The binder covers a largely nonpolar stretch of β-strands and neighbouring loops on a carbon-nitrogen hydrolase family protein from Blautia sp. OF03-15BH. It is a 71-residue minibinder with three helices and a C-terminal strand that pairs with strands of the target.

Target sequence: MCDRGYGKIKNMKLKIAFLQLLPGAAIEDNIELQMAIAITLLEKHEPNPRNTVCLFDRHGKLVYRYSKVHICNFGEEDDESVLDAGDNFCVEDLDTEKGLIKVGSMICYDREFPEAARVLMMKGAELLLVPNACPMEINRLSQLRGRAYENQLAIATCNYPALQRGCNGHSTLFDGVIYDMETGLPRDMLVCETGEEEGVFLAELDVTMLREYRKRESCNFKNRRPELYGMIARKIEI

Starting binder sequence: MDYTPEELKKIAKNIYGALSNLSPGIPEEIIKIIIPPNSEEFKEVEKKMEEKRKKKGKFYSLSYNNEFIIY

Predicted complex (target, then binder):
């Protein structure tokens, strides 16, 4: 048993807690967590800070540090940015008691760009962790559904509750599996959608099911024609 | 190994506090790069974001919280 085990562990299911919480501290207490955690923070950078997510594994090891790549600037010549953009996308192995899973992140506005999820898919991501702070209404939820569908990957998105201005809860897990493999019938890939209230909400991701789905439905990966896609990577000067 | 939602909430709030105060349990690589949530520098960034939001009418908040626990 020397195999590190992608696709070797049958019945791999992970619990994901969505920390749909208002920002702010309780009484400080130094607690070492024995589970993986993703934390957003404001990272020092010149000339402006970055909005960064850090993923730590169950041993406290930093797995990746990802800074938001797409920063919304409003197009005016004198419209100064408050944040600096990140310059890469990250996918890394997350060690769990149940095995390794390839994880990457998008942050909020990154979600608006299909290129972001596609790069993460091409880097081998199985699960995307998406910190978010905006209204997750039907159109934005539909974006996430599409990203999970077209890339055959799970997307966990954590939003702030409605008490946070400009937010409305509706954290979601889309698992990326659109057919029931036993019946062949369509299934809803939405595993969990929270309400608007502050809280911690639990969902379960069936990693084994996603991996089996990808094997059986791999035609989309095999039928790509990347020699034709170069325009997507070009700057548009319309 | 199963934490309740209430236990996870407490853990998340304590980690936020530790980050705000740069407590000894925070990894050194994070201490070197973080703008702590309770700092004047952080407050200035939040102020700039709010001013931009008011001027442009769009809201793109910063996330400064614990987001996910995976187990």
């Amino acid at each position: 048993m020397c195999d590190r085990g992608y696709g070797k562990i049958k019945n791999m299911k992970l619990k994901i807690a969505f920390l749909q919480l208002l920002p702010g501290a309780a009484i400080e207490d130094n607690i070492e967590l024995q589970m993986a955690i993703a934390i957003t923070l404001l990272e020092k950078h010149e000339p402006n800070p970055r909005n960064t997510v850090c993923l730590f594994d169950r041993h406290g090891k930093l797995v990746y540090r990802y800074s938001k790549v797409h920063i919304c600037n409003f197009g005016e010549e004198d419209d100064e940015s408050v944040l600096d953009a990140g310059d890469n996308f990250c996918v890394e192995d997350l060690d769990t008691e149940k095995g390794l899973i390839k994880v990457g992140s998008m942050i909020c506005y990154d979600r608006e760009f299909p290129e972001a999820a596609r790069v993460l898919m091409m880097k081998g991501a199985e699960l995307l962790l998406v910190p978010n702070a905006c209204p997750m209404e039907i159109n934005r939820l539909s974006q996430l559904r599409g990203r999970a569908y077209e890339n055959q990957l799970a997307i966990a998105t954590c939003n702030y509750p409605a008490l946070q201005r400009g937010c409305n809860g509706h954290s979601t897990l889309f698992d990326g599996v659109i057919y029931d493999m036993e019946t062949g019938l369509p299934r809803d890939m939405l595993v969990c959608e929270t309400g608007e209230e502050e809280g911690v909400f639990l969902a379960e991701l069936d990693v084994t099911m996603l991996r089996e789905y990808r094997k059986r439905e791999s035609c989309n990966f095999k039928n790509r024609r990347p020699e034709l896609y170069g325009m997507i990577a070009r700057k548009i000067e319309i | 190994m199963d934490y309740t939602p209430e236990e996870l909430k407490k853990i998340a709030k304590n980690i936020y506090g530790a980050l705000s105060n740069l407590s000894p349990g925070i990894p050194e690589e994070i201490i070197k790069i973080i703008i702590p949530p309770n700092s004047e520098e952080f407050k200035e960034v939040e102020k700039k974001m709010e001013e931009k939001r008011k001027k442009k009418g769009k809201f793109y908040s910063l996330s400064y919280n614990n987001e996910f626990i995976i187990y």

All structures and binding effects described here are computed predictions, not measurements. Each variant carries several replacements in the binder and is compared with the template, the best design up to that point.

Variant 1 combines A18D, I70Q and Y71W. Binder A18, in the first helix, has no steady partner. On the strand, I70 lies against target L14, L94 and L129, and Y71 against target K15 and M35. The set is predicted to be very harmful. D18 reaches target I27, W71 shifts toward A17 and L202, and Q70 keeps its backbone pairing but loses L94 and L129. A polar amide probably suits this leucine cluster poorly.

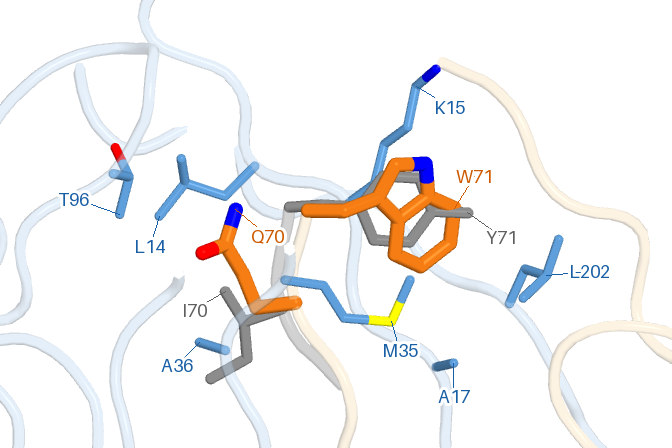
I70Q and Y71W near target L14, K15, A36 and L202, with old side chains gray, new ones orange and target residues blue. Throughout, dashed lines are the polar contacts of just the one model drawn; the description keeps to bonds found in a majority of the models.

Variant 2 makes the loop replacements D2Q, I35D and Y64F. Binder D2 forms a salt bridge with target K15, I35 rests on target L42, E43, K44 and P49, and the Y64 backbone hydrogen-bonds to target T40 and Y160. The predicted effect is severely harmful. No reliable binding arrangement emerges, so new contacts cannot be read, although a charge at the well-packed position 35 is a plausible cause.

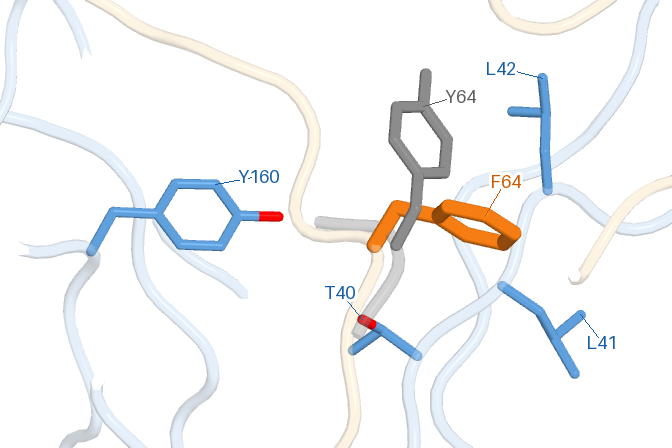
Y64F beside target T40, L41, L42 and Y160.

Variant 3 introduces S23T, M49L and Y60W. Binder S23 has no stable contact, M49 in the third helix meets target V82, and Y60 in a loop touches target C72 and Y109. Together these are predicted to be harmless, with no gain, and the template stays. T23 grazes target D29, L49 retains V82, and W60 moves to F74. Preserving side-chain character may explain the tolerance.

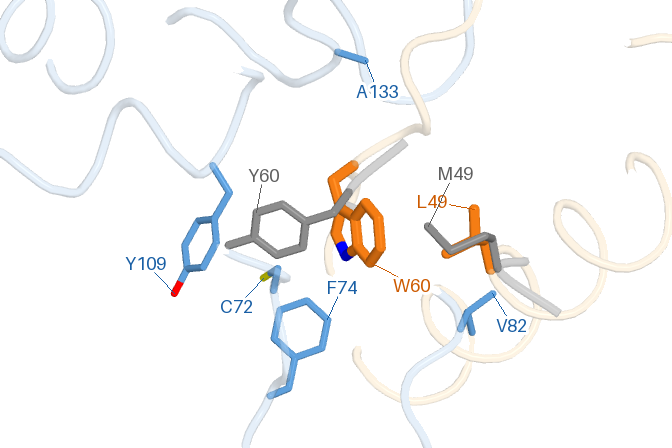
Y60W and M49L near target C72, F74, V82 and Y109.

In variant 4, D2N, K9Q and I69Q alter the salt bridge to target K15, a first-helix contact with target L21, and strand packing against target L19, M35 and I37, respectively. The combination is predicted to be harmful. N2 holds K15 by a hydrogen bond only, Q9 touches L21 and V200, and Q69 loses I37. The missing charge pair and reduced nonpolar packing could both contribute.

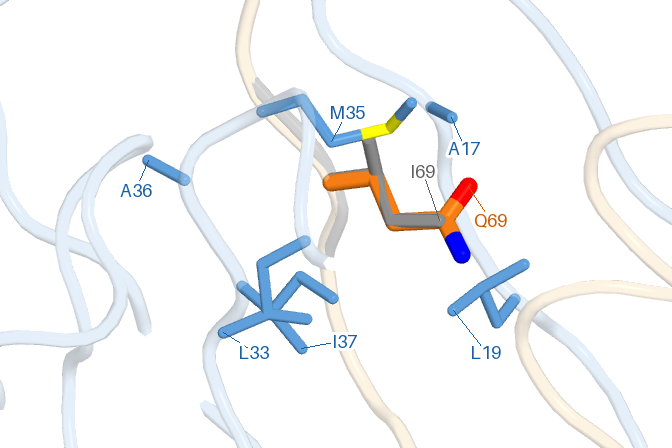
I69Q among target A17, L19, M35 and I37.

Variant 5 carries K48I, Y60D and F68V. Binder K48 touches target V82, Y60 meets target C72 and Y109, and F68 occupies a pocket lined by target F18, A38, L129, V130, A156, T157 and C158. The prediction is that this is harmful. I48 keeps V82 and D60 gains a salt bridge with target K68, but V68 retains only its backbone bond to A38. Valine may be too small for the pocket.

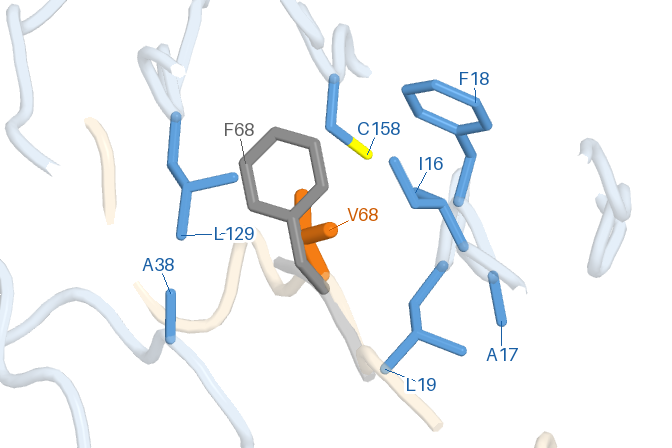
F68V near target F18, A38, L129 and C158.

Variant 6 joins P27N, E29Q and F68Y. Binder P27 rests on target F56, E29 in the second helix touches target L62, and F68 sits in its pocket. These replacements are predicted to be strongly harmful. N27 keeps F56, Q29 loses its partner, and Y68 adds hydrogen bonds to the target backbone at V130, A156 and C158. Burying a hydroxyl may cost more than those bonds return, or losing proline may loosen the loop.

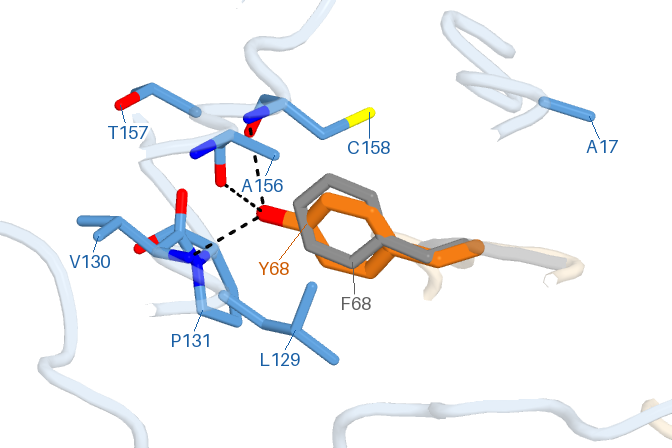
F68Y beside target L129, V130, A156 and C158.

Variant 7 consists of P24I, L62I and F68I. Binder P24 is a loop residue without a steady partner, L62 nestles among target L42, N51 and L83, and F68 fills the pocket. A large harmful effect is predicted. I24 remains unengaged, I62 only skims target N51, A133 and Y160, and I68 keeps packing with L129 and C158. Weaker loop packing is a possible cause, but the individual effects cannot be separated.

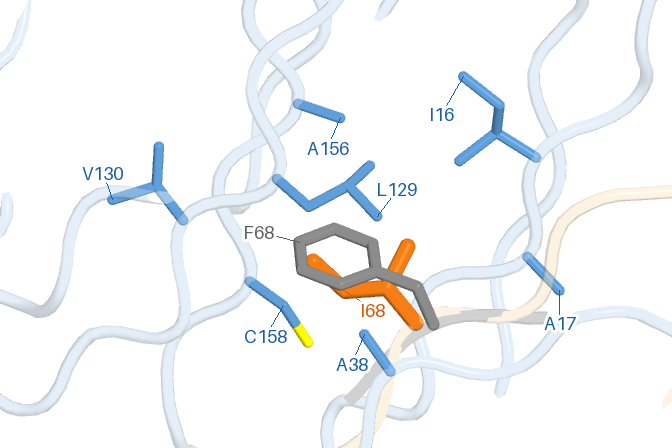
F68I near target A38, L129, A156 and C158.

Variant 8 brings together A12G, L62V and I69R. Binder A12 lightly contacts target L19 and L21, L62 meets target L42, N51 and L83, and I69 covers target L19, M35 and I37. The variant is predicted to be harmful. G12 brushes only L19, V62 loses L42, and R69 keeps the old partners while adding A17. Glycine may destabilize the helix, and arginine puts charge on a nonpolar patch.

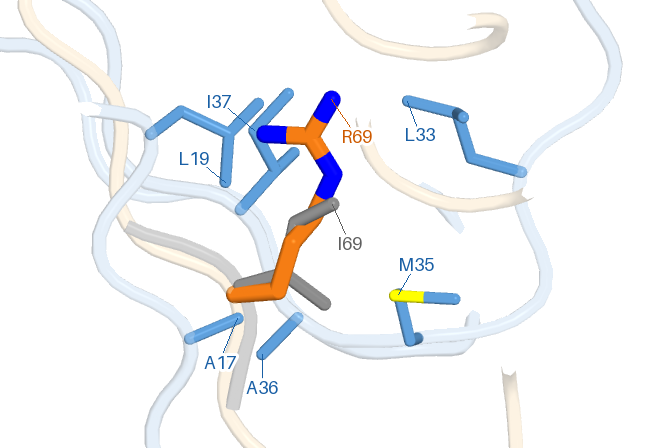
I69R among target A17, L19, M35 and I37.

Variant 9 applies K58Q, Y60F and L62V to the loop before the strand. Binder K58 grazes target F74, Y60 touches target C72 and Y109, and L62 meets target L42, N51 and L83. The outcome is predicted to be neutral, leaving the template unchanged. Q58 settles against F74, while F60 and V62 make only faint contacts. This tolerance suggests that A12G or I69R accounts for the loss in variant 8.

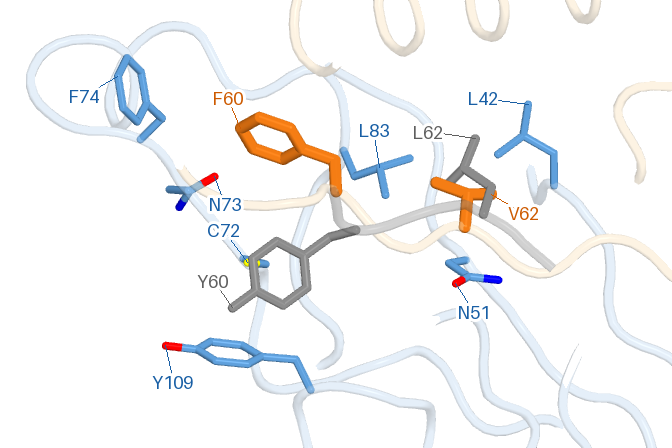
L62V and Y60F near target L42, N51, C72 and L83.

Variant 10 contains Y16Q, S20E and S63N. In the first helix, Y16 lies over target P23, G24 and A25, and S20 lacks a regular partner. Loop residue S63 touches target T40 and bonds through its backbone to T40 and N51. The set is predicted to be helpful, and all three replacements enter the template. N63 keeps those interactions, reaches target P131 and N132, and hydrogen-bonds to the N132 backbone. Q16 and E20 only brush G24 and A25, while binder I15, A18 and I26 gain contact with target I31. The longer reach of asparagine may contribute, as may the added packing around I31.

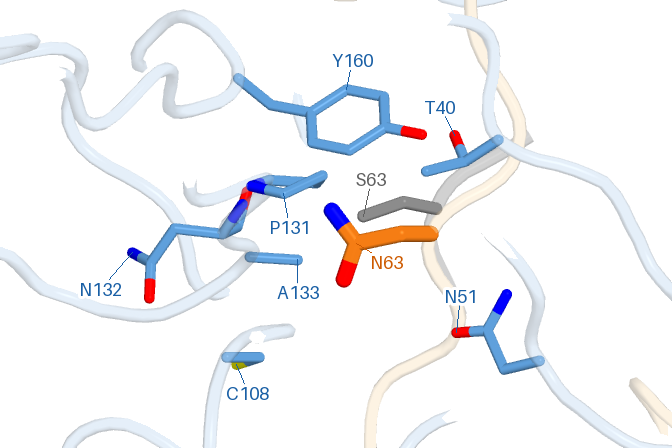
S63N beside target T40, N51, P131 and N132.

Variant 11 adds I33Q, Y60V and S61F to this template. Binder I33, in the second helix, lies against target E43 and R65, Y60 touches target C72, and S61 hydrogen-bonds to the backbone of target A133. The result is predicted to be very harmful. Q33 keeps only its backbone bond to target K44, V60 shifts to F74, and F61 contacts A133, R165 and G166 without the hydrogen bond. Lost packing at 33 and lost bonding at 61 are both plausible causes.

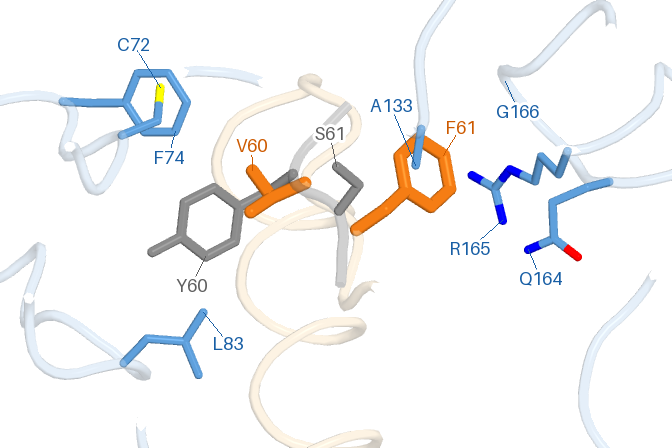
S61F and Y60V near target C72, F74, A133 and R165.

Variant 12 comprises I15K, E50G and I69Q. Binder I15 rests on target I31 and L33, E50 in the third helix forms a salt bridge with target R165, and I69 covers target L19, M35 and I37. The predicted effect is strongly harmful. K15 and G50 of the binder have no lasting contacts, and Q69 again loses I37. Each replacement removes a chemically matched interaction, so the damage may be shared.

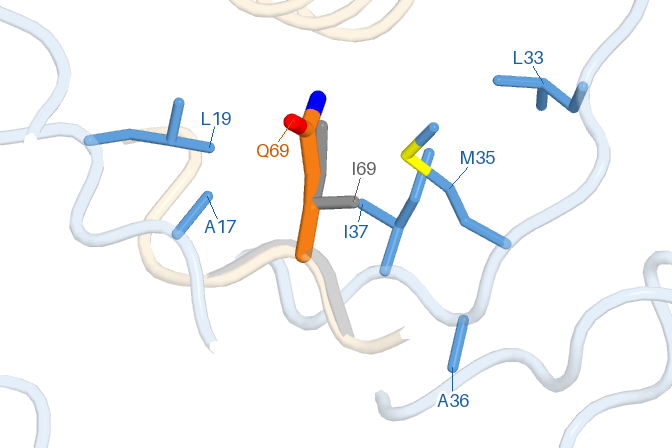
I69Q near target L19, L33, M35 and I37.

Variant 13 makes S61N, Y64M and E67D. Binder S61 bonds to the target A133 backbone, Y64 touches target L41 and bonds to T40 and Y160, and strand residue E67 pairs with target L19 and A38 while contacting T40 and P131. These are predicted to be harmless but bring no advantage, and none is kept. N61 preserves the A133 bond and adds one to R165, M64 retains L41 and Y160, and D67 stays paired with L19 and touches I39. Gains and losses appear to balance.

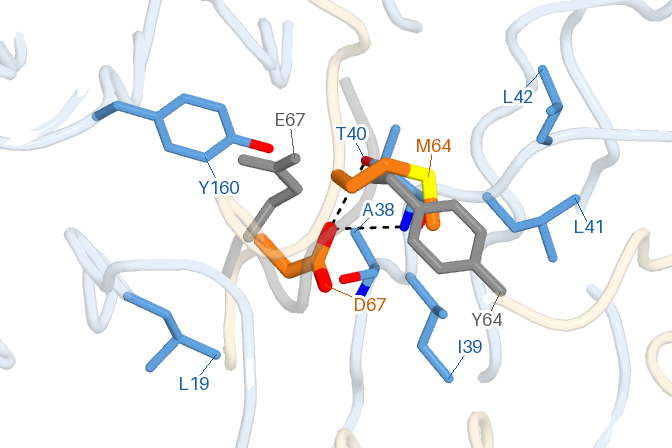
E67D and Y64M near target L19, T40, L41 and Y160.

Variant 14 combines Q16F, I33W and F68V. Binder Q16 skims target G24 and A25, I33 meets target E43 and R65, and F68 occupies the pocket. The combination is predicted to be severely harmful. F16 finds little to touch, W33 loses E43, and V68 contacts target I16, F18 and L129 but not C158. An underfilled pocket would be consistent with variant 5, and tryptophan may also fit poorly at 33.

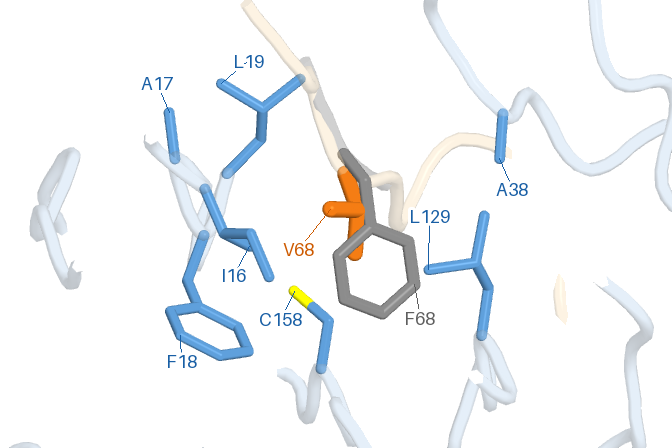
F68V among target I16, F18, L129 and C158.

Variant 15 introduces K9W, K58W and N66M. Binder K9 touches target L21 and V200, K58 touches target F74, and strand residue N66 meets target I37. The prediction is neutral, and the template stands. W9 keeps the same partners, W58 moves to target P135 and R140, and M66 moves to I39. The extra bulk seems to preserve or exchange contacts without improving the fit.

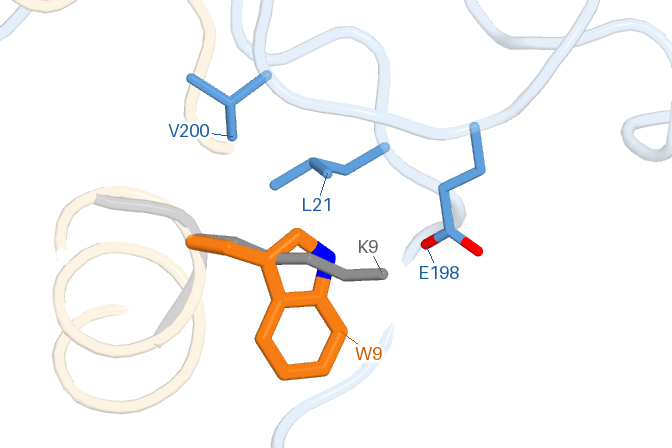
K9W beside target L21, E198 and V200.

Variant 16 carries R53I, N66Q and F68I. Binder R53, in the third helix, sits near the like-charged target R165, N66 touches target I37, and F68 fills the pocket. The set is predicted to be helpful, and all three replacements join the template. I53 removes the apparent repulsion and grazes target F74. Q66 pairs with the target T40 backbone, contacts P131 and Y160, and hydrogen-bonds to the backbone of N132 and C158. I68 holds L129 and C158. Because F68I also occurs in variant 7, the gain more likely comes from the glutamine network or charge relief, with isoleucine acceptable in this setting.

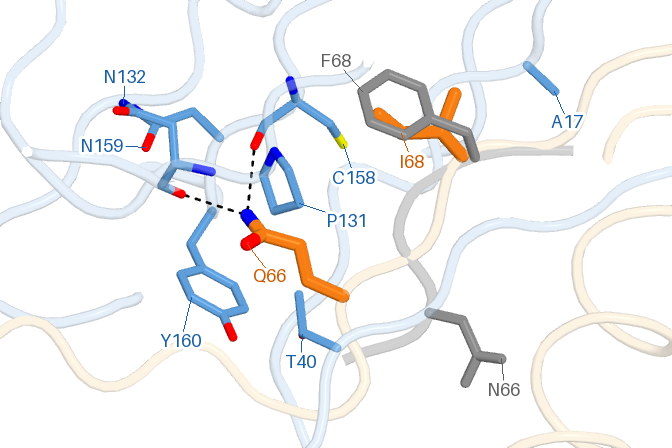
F68I and N66Q near target T40, P131, N132, C158 and Y160.

Variant 17 consists of D2Q, A18R and I33L. Binder D2 pairs with the charge of target K15, A18 lies against target D29 and I31, and I33 meets target E43 and R65. These replacements are predicted to be harmful. Q2 only grazes K15, R18 trades its packing for a hydrogen bond to the I31 backbone, and L33 keeps the isoleucine's contacts. The lost salt bridge is a reasonable suspect, in line with variants 2 and 4.

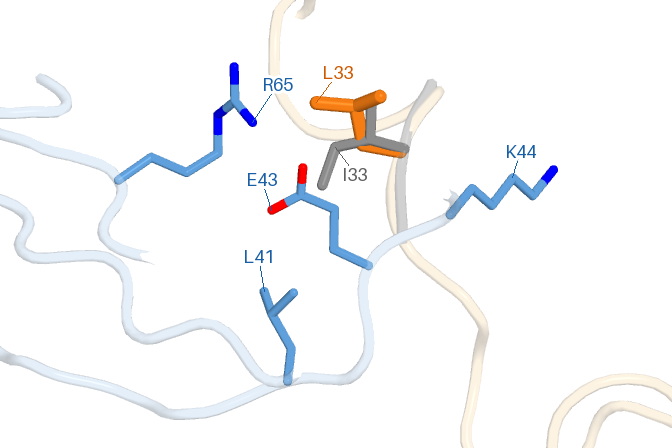
I33L near target L41, E43, K44 and R65.

Variant 18 joins E50G, E67A and Y71W. Binder E50 forms the salt bridge with target R165, E67 lies along target L19, I37 and I39, and Y71 rests on target K15. A harmful effect is predicted. G50 loses R165, A67 loses I39, and W71 adds A17 and M35. The broken charge pair may be responsible, although both E50G and Y71W also appear in earlier unfavorable variants and neither is tested alone.

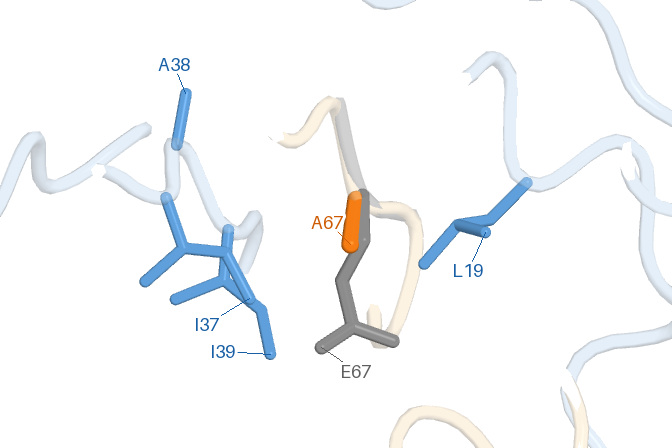
E67A beside target L19, I37, A38 and I39.

The best design is variant 16, which carries Y16Q, S20E, R53I, S63N, N66Q and F68I. It is predicted to bind better than the starting design, and its interface is modelled with confidence.

Final binder sequence: MDYTPEELKKIAKNIQGALENLSPGIPEEIIKIIIPPNSEEFKEVEKKMEEKIKKKGKFYSLNYNQEIIIY

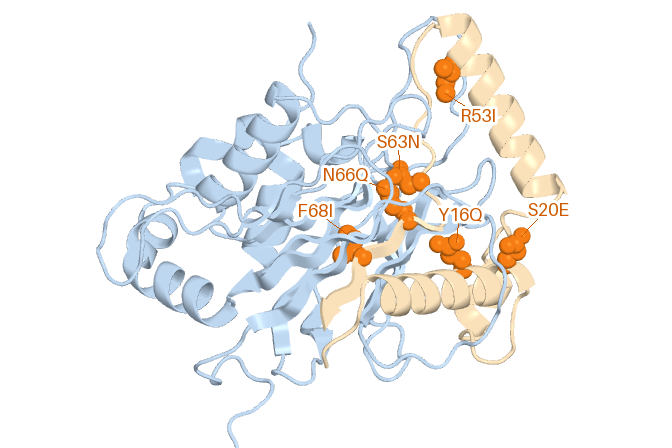
The final complex, with the target pale blue, the binder pale orange and side chains that differ from the start as orange spheres.

For this target, the predictions favor a binder strand, residues 65 to 71, that pairs with the target backbone at K15, A17, L19, A36, A38 and T40. Its nonpolar anchors are isoleucine or phenylalanine at 68, facing target L129 and C158, and isoleucines at 69 and 70, facing the L19/M35/I37 and L14/L94/L129 patches. Where the strand begins, the favored design has amides, N63 and Q66, that reach target backbone at N132 and C158.

Away from the strand, the predictions favor nonpolar packing from binder I15, I33 and I35, acidic residues at 2 and 50 opposite target K15 and R165, and an uncharged residue at 53. Aromatic exchanges at 60 and small polar residues at 61 appear tolerated. They disfavor polar or charged replacements of the nonpolar anchors, valine or tyrosine at 68, tryptophan at 71, and loss of either acidic partner. Since replacements are always made in groups, each of these preferences remains an inference.